# Interface edits in a minibinder against a Solobacterium moorei regulator

The target is a helix-turn-helix transcriptional regulator from Solobacterium moorei.

Target sequence: MKINLLKYREQKNLTLAALSEMTGLGTGRLSEIETGVTSDPRISTIIKIADALDVTLDELVGRKRNKYD

Starting minibinder sequence: MTKKELLDEAKEVIIPIGVALGDKEDPNFEINFPKRLRAKYPEMSLEEAFKVFKQFYENFKDDPKASKEKLARLKELLELAQ

All structures and effects reported here come from computed predictions of the interface, not from measurements.

## Helices 2 and 3 and a neighbouring loop

Design 1 applies F56N to helix 3 of the starting binder, which serves as the initial reference, and the modelled interaction gets much weaker. In the reference, Phe56 lies against target Ser31, Glu32, Thr35 and Val37. With asparagine there, no reliable bound arrangement is predicted. A small polar amide probably cannot cover the surface that the ring spans.

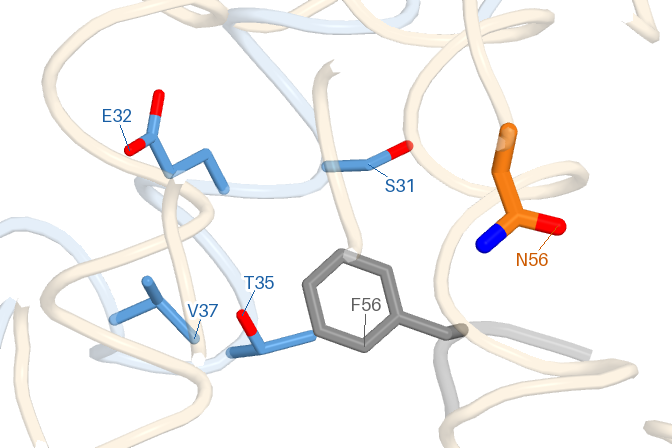
F56N is overlaid on the reference pose beside target Ser31, Glu32, Thr35 and Val37, with the old side chain gray, the new one orange and target residues blue. The close-ups each come from a single predicted structure, whose polar contacts are dashed; some don't hold up in repeat predictions, and the text doesn't count them.

Design 2 combines F33L in helix 2 with V52L in helix 3, and computed binding goes down. Binder Phe33 rests on target Glu32, while Val52 only grazes target Thr35 and Val37. The edited binder has no well-defined placement. Both edits preserve hydrophobic character, which suggests that shape matters too, although their effects cannot be separated.

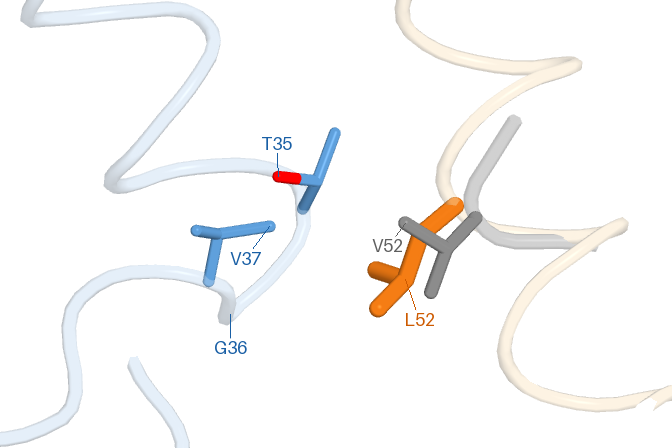
V52L is overlaid on the reference pose near target Thr35, Gly36 and Val37.

With E25L in the loop before helix 2 and N59Y in helix 3, design 3 has a weaker modelled interaction. In the reference, binder Glu25 touches target Leu25 and forms a salt bridge with Lys48, while binder Asn59 touches target Leu16 and hydrogen bonds to Glu34. The new complex is uncertain. Leucine cannot form the salt bridge and tyrosine may be too long for the amide's site, so either edit could be responsible.

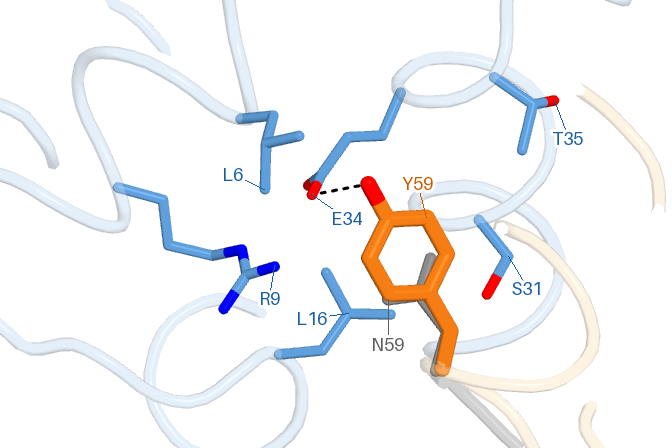
N59Y is shown with target residues including Arg9, Leu16, Ser31 and Glu34.

Design 4 makes the edit F29I in helix 2, and computed binding falls. Binder Phe29 sits over target Gly28 and Arg29, whereas the isoleucine design cannot be placed with confidence. Glycine leaves the target's helical backbone exposed, and a flat ring plausibly covers that patch better than a branched side chain.

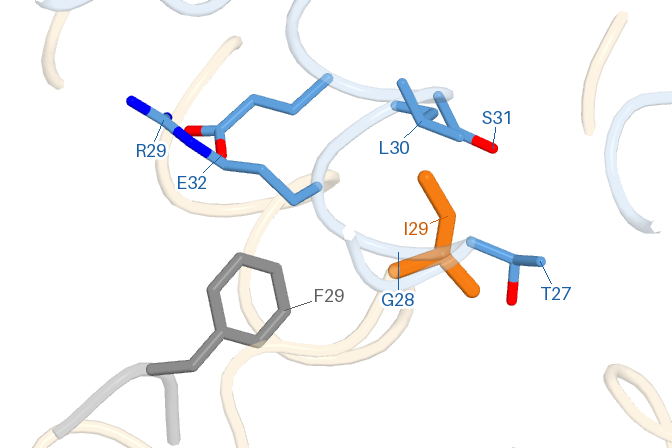
F29I is superimposed on the reference pose alongside target Thr27 through Glu32.

## The loop before helix 2 and the end of helix 3

The loop edit K24L in design 5 weakens the modelled interaction. Binder Lys24 lies against target Gly24 and Leu25, and no dependable contacts can be assigned to its replacement. Leucine offers hydrocarbon surface, but it may lack the reach or the water-compatible tip that suits this position.

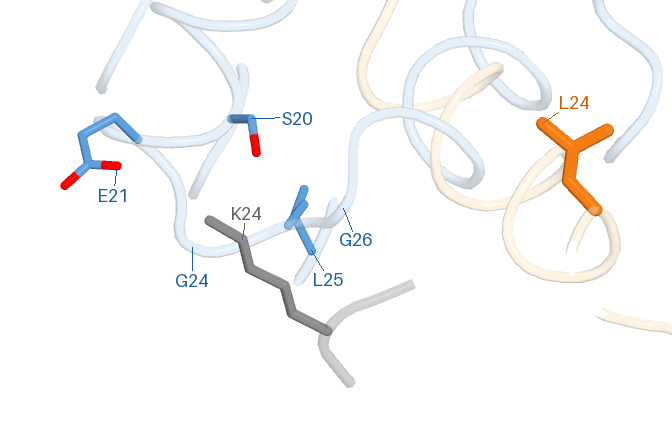
K24L is overlaid on the reference pose near target Glu21, Gly24, Leu25 and Gly26.

Design 6 introduces D26E in the same loop, and computed binding goes up. Binder Asp26 has no consistent target contact, but Glu26 forms a salt bridge with target Arg29. The extra methylene appears to bring the carboxylate within reach, outweighing its proximity to the negative target Glu32. Elsewhere, binder Asn59 gains a hydrogen bond to target Ser31, and binder Arg36 stops packing against target Glu32 while keeping their salt bridge. This design becomes the reference.

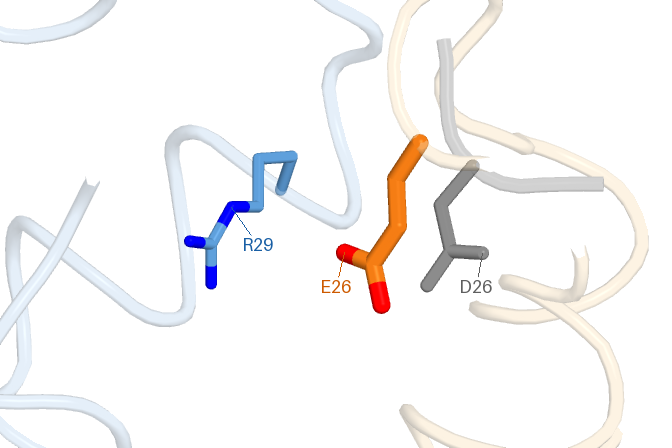
D26E is shown beside target Arg29.

In design 7, D62E at the end of helix 3 sends computed binding sharply down. Binder Asp62 has no persistent partner on the target in the reference, and the Glu62 design yields no trustworthy complex. The contacts do not explain the loss.

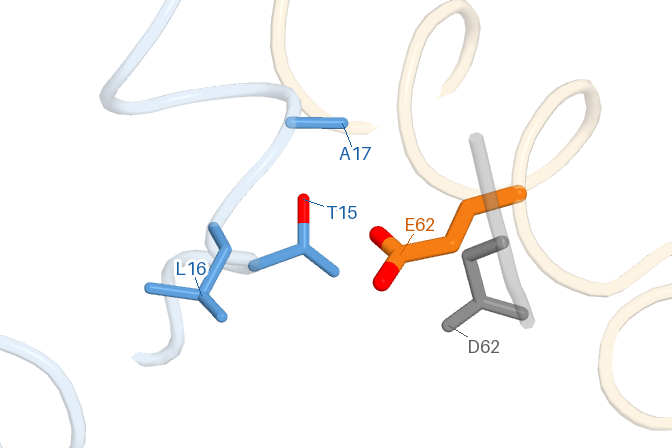
D62E is shown near target Thr15, Leu16 and Ala17.

Design 8 carries K24G, and the modelled interaction gets much weaker. Binder Lys24 only brushes target Gly24 in this reference, so lost packing alone seems too small an explanation. The glycine design has no settled position on the target. Taken with the leucine result, this suggests that lysine helps the loop adopt a suitable shape.

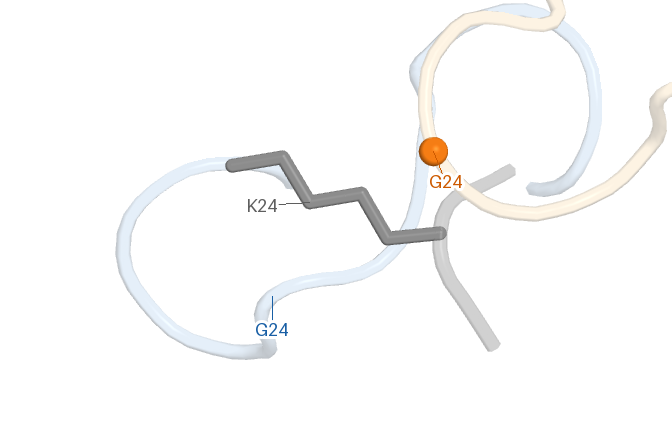
K24G is shown next to target Gly24.

## Helix 2 and the loop after helix 3

Design 9 pairs R36Y and K40L in helix 2, and computed binding drops steeply. Binder Arg36 forms a salt bridge with target Glu32, despite lying near the positive target Arg29, and binder Lys40 leans on target Val37. The prediction leaves the edited binder's placement unresolved. Loss of the salt bridge is a plausible cause, but neither edit is tested alone.

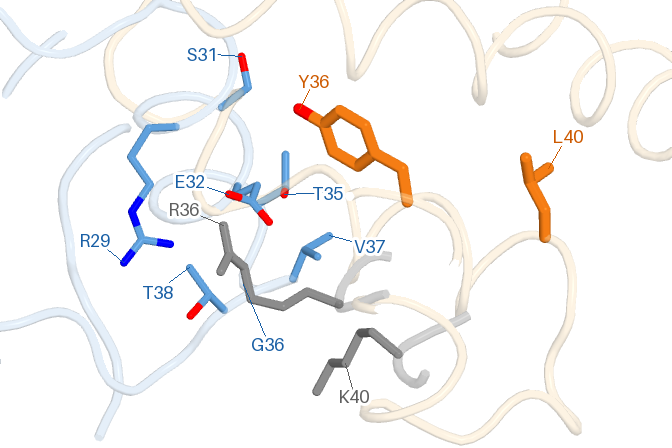
R36Y and K40L are overlaid on the reference pose with target residues including Arg29, Glu32 and Val37.

D63Y, in the loop after helix 3, makes the modelled interaction of design 10 far weaker. Binder Asp63 hydrogen bonds to target Thr27, and no reliable complex emerges with tyrosine. A compact carboxylate is a good hydrogen bond acceptor, and a long aromatic side chain probably cannot reproduce its geometry.

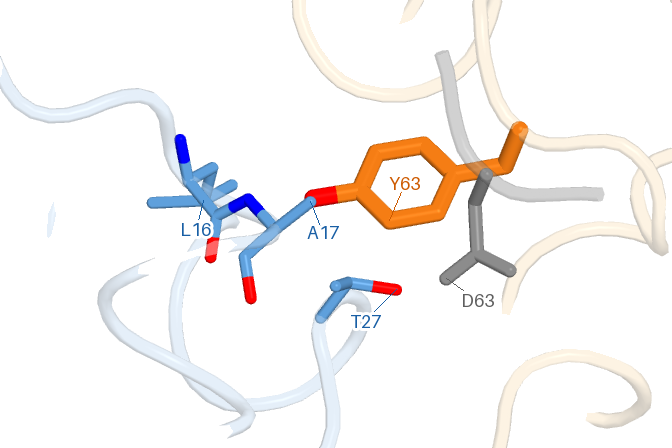
D63Y is shown with target Leu16, Ala17 and Thr27.

Design 11 places S67D further along that loop, and the modelled interaction gets stronger. Neither serine nor aspartate holds a contact with the target here, but binder Phe60 now rests against target Thr27. The benefit may be indirect, perhaps through a small adjustment of the loop and the end of helix 3. The reference now carries D26E and S67D.

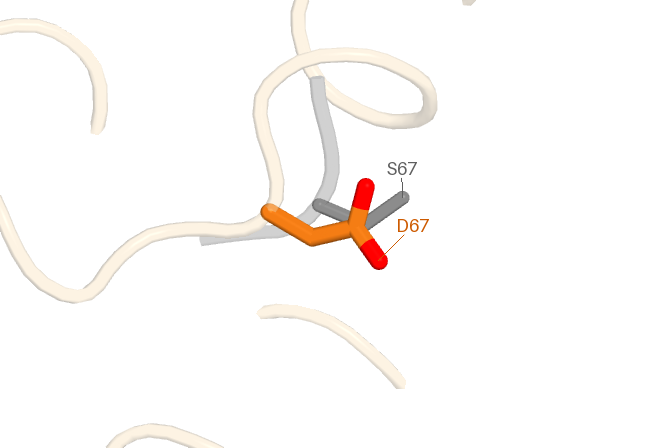
S67D is shown with no target residue close enough to be drawn.

With F33N in helix 2, design 12 shows a large fall in computed binding. Binder Phe33 lies against target Glu32, and the asparagine design has no clear bound arrangement. The ring likely covers the hydrocarbon part of the glutamate and may also support the binder's own fold. A preference for a large ring also fits design 2, where leucine accompanies another edit.

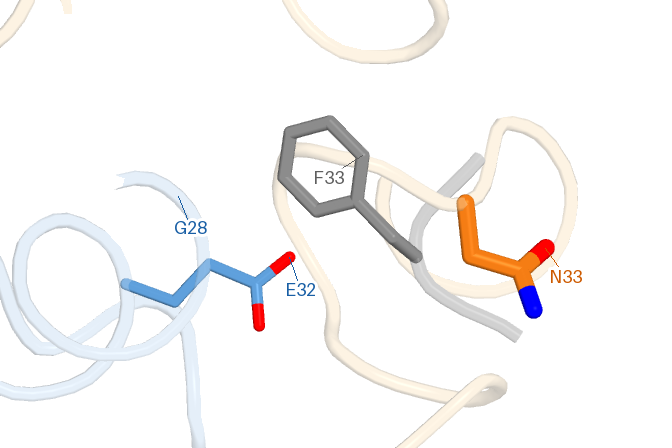
F33N is shown near target Gly28 and Glu32.

## The acidic loop, helix 3 and the N-terminus

Design 13 makes the loop edit E26V, and computed binding goes far down. Binder Glu26 pairs with target Arg29, whereas Val26 makes no lasting target contact. Binder Phe60 gains packing on target Ser31, and binder Asp63 loses contact with target Ala17. Valine removes the like-charge encounter with target Glu32, but that relief apparently counts for much less than the salt bridge.

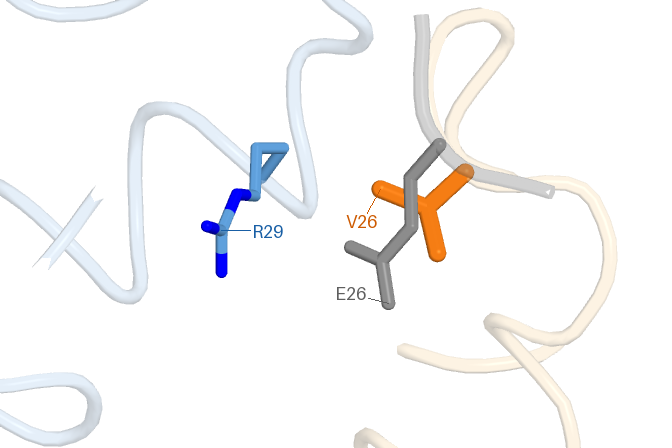
E26V is shown beside target Arg29.

Design 14 joins K24F in the loop with V52T in helix 3, giving a much weaker modelled interaction. In the reference, binder Lys24 has marginal contact with target Gly24, and binder Val52 sits against target Thr35. The edited complex is too uncertain to interpret. Phenylalanine may disturb the loop, or threonine may put a hydroxyl where a methyl fits better.

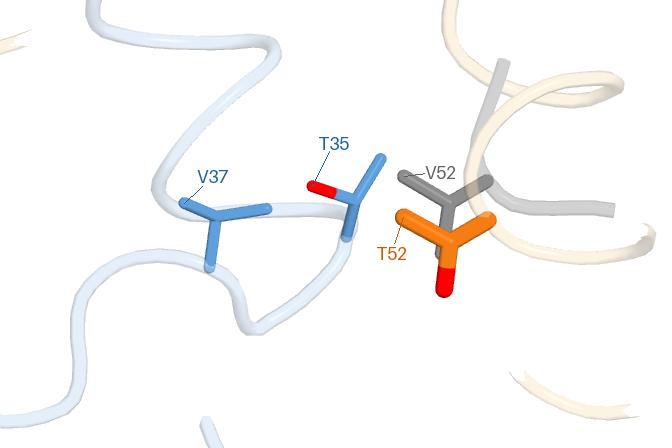
V52T is shown with target Thr35 and Val37.

In design 15, T2S near the N-terminus and L46D early in helix 3 together raise computed binding. Neither position engages the target consistently, before or after. The new contacts arise in the loop before helix 2: binder Asp23 meets target Leu25, binder Lys24 forms a backbone-to-backbone hydrogen bond with target Gly24, and binder Glu25 rests on that same glycine. An indirect effect on the binder's fold is possible, though neither edit can be credited alone. Both are carried into the new reference.

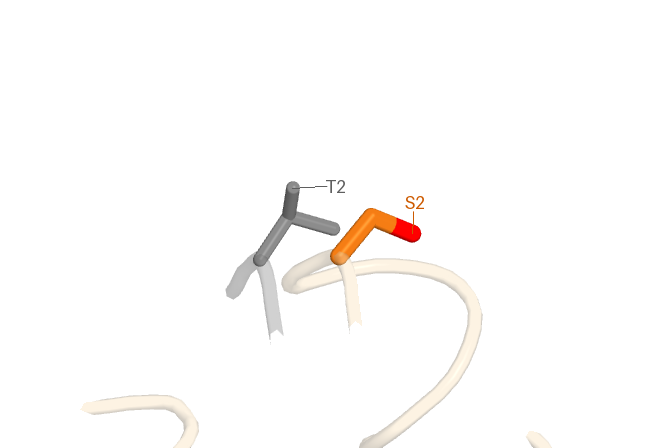
T2S is shown with no target residue within drawing distance.

## The surface facing target Arg29 and Val37

Design 16 introduces F29E in helix 2, and the modelled interaction weakens greatly. Binder Phe29 covers target Gly28 and Arg29, while Glu29 forms a salt bridge with that arginine and the binder shifts. Binder Phe60 gains contact with target Ser31, but binder Asp23 loses both its packing on target Leu25 and its hydrogen bond to the target Gly26 backbone. The backbone bond between binder Lys24 and target Gly24 also disappears. As with isoleucine, the missing ring is the likely problem, and a new charge pair does not compensate.

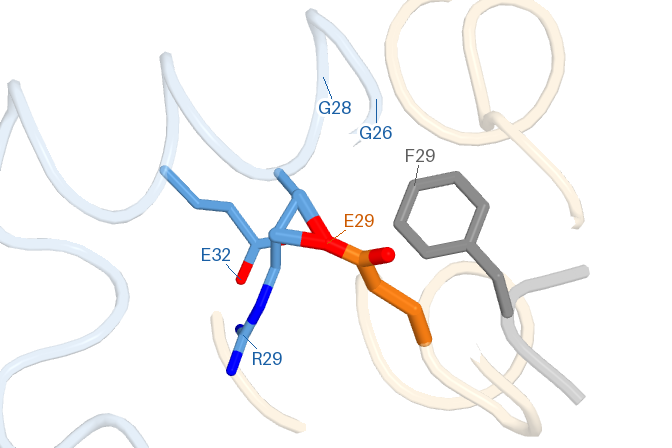
F29E is shown with target Gly26, Gly28, Arg29 and Glu32.

E26D restores the starting loop residue in design 17, and computed binding falls sharply. Binder Asp26 does not maintain the salt bridge that Glu26 makes with target Arg29, and binder Glu25 loses contact with target Gly24. Alongside the valine result, this implies that position 26 needs both the charge and the length of glutamate.

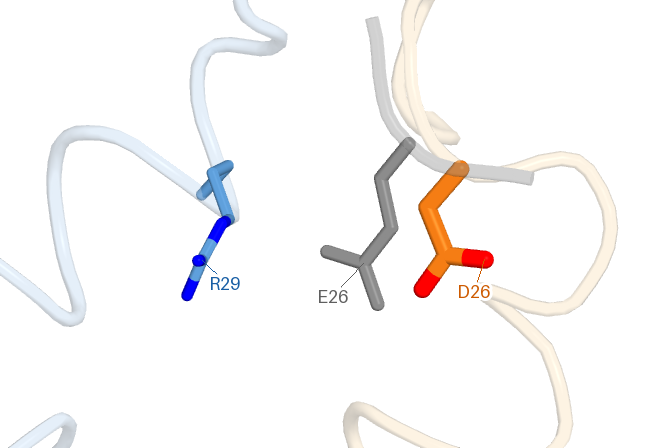
E26D is shown next to target Arg29.

Design 18 carries F56M in helix 3, and computed binding goes down. Binder Phe56 spans target Ser31, Glu32 and Val37, whereas Met56 keeps only Val37. Target Gly24 also loses its backbone bond to binder Lys24 and its contact with binder Glu25. Methionine, unlike asparagine, still gives a defined complex, suggesting that a flexible hydrophobic chain replaces part of the ring's function.

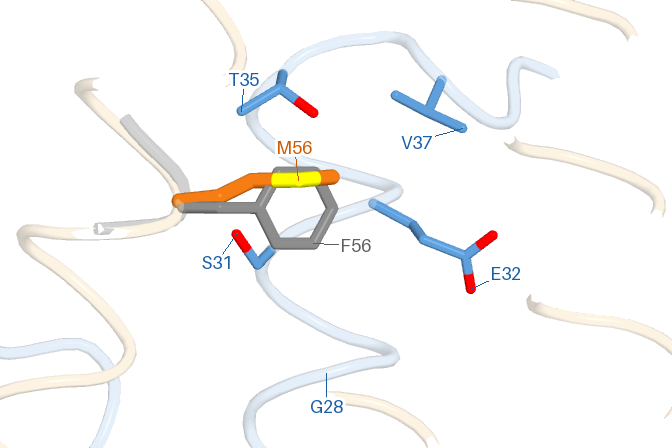
F56M is shown with target Gly28, Ser31, Glu32, Thr35 and Val37.

In design 19, the helix 2 edit L37V leaves the modelled interaction much weaker. Binder Leu37 makes a hydrophobic contact with target Val37, and the edited binder cannot be positioned reliably. Valine is shorter and less favourable in helices, so either reduced reach or a less stable helix could account for the loss.

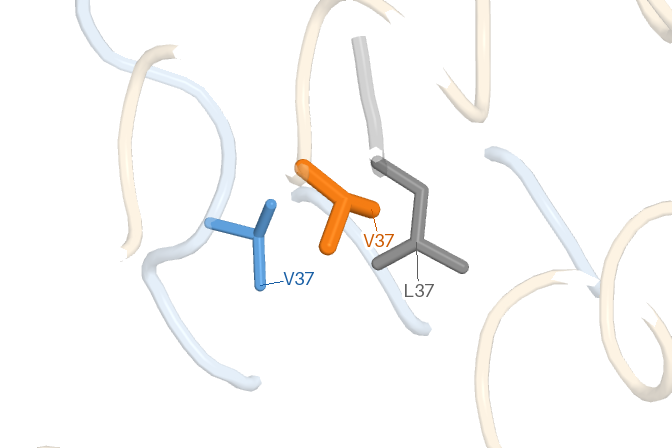
The binder edit L37V is shown beside target Val37.

## The whole interface

The best design overall is design 15, which carries T2S, D26E, L46D and S67D. Its modelled interaction is much stronger than that of the starting binder, and its interface is predicted with confidence.

Final sequence: MSKKELLDEAKEVIIPIGVALGDKEEPNFEINFPKRLRAKYPEMSDEEAFKVFKQFYENFKDDPKADKEKLARLKELLELAQ

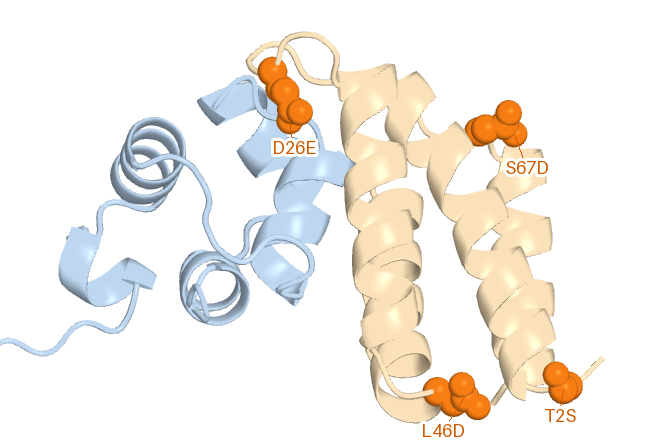
The whole final complex is shown with the target pale blue, the binder pale orange and the side chains changed by T2S, D26E, L46D and S67D as orange spheres.

The predictions favor a binder that covers the target surface from Gly28 to Val37 with large nonpolar side chains. Binder Phe29 lies over target Gly28 and Arg29, Phe33 over target Gly28 and Glu32, and Phe56 over target Ser31, Glu32 and Val37. An aromatic ring is preferred at each, and binder position 37 does better with leucine than with valine.

Around this core, the predictions favor polar side chains of suitable charge and length. The clearest case is binder Glu26, which reaches target Arg29. Binder Asp63 supplies a hydrogen bond to target Thr27, and lysine is preferred at binder position 24. The final model also pairs binder Glu25 with target Lys48, binder Arg36 with target Glu32, and binder Asn59 with target Arg9, Ser31 and Glu34, although these positions are edited only in combination with others.

For computed binding, the edits to avoid are those that remove the central rings, shorten binder Glu26 or Leu37, lengthen Asp62, or put hydrophobic residues in place of the surrounding polar ones. The predicted gains come from leaving the core intact, extending an acidic side chain toward target Arg29, and adjusting positions outside the direct contact surface.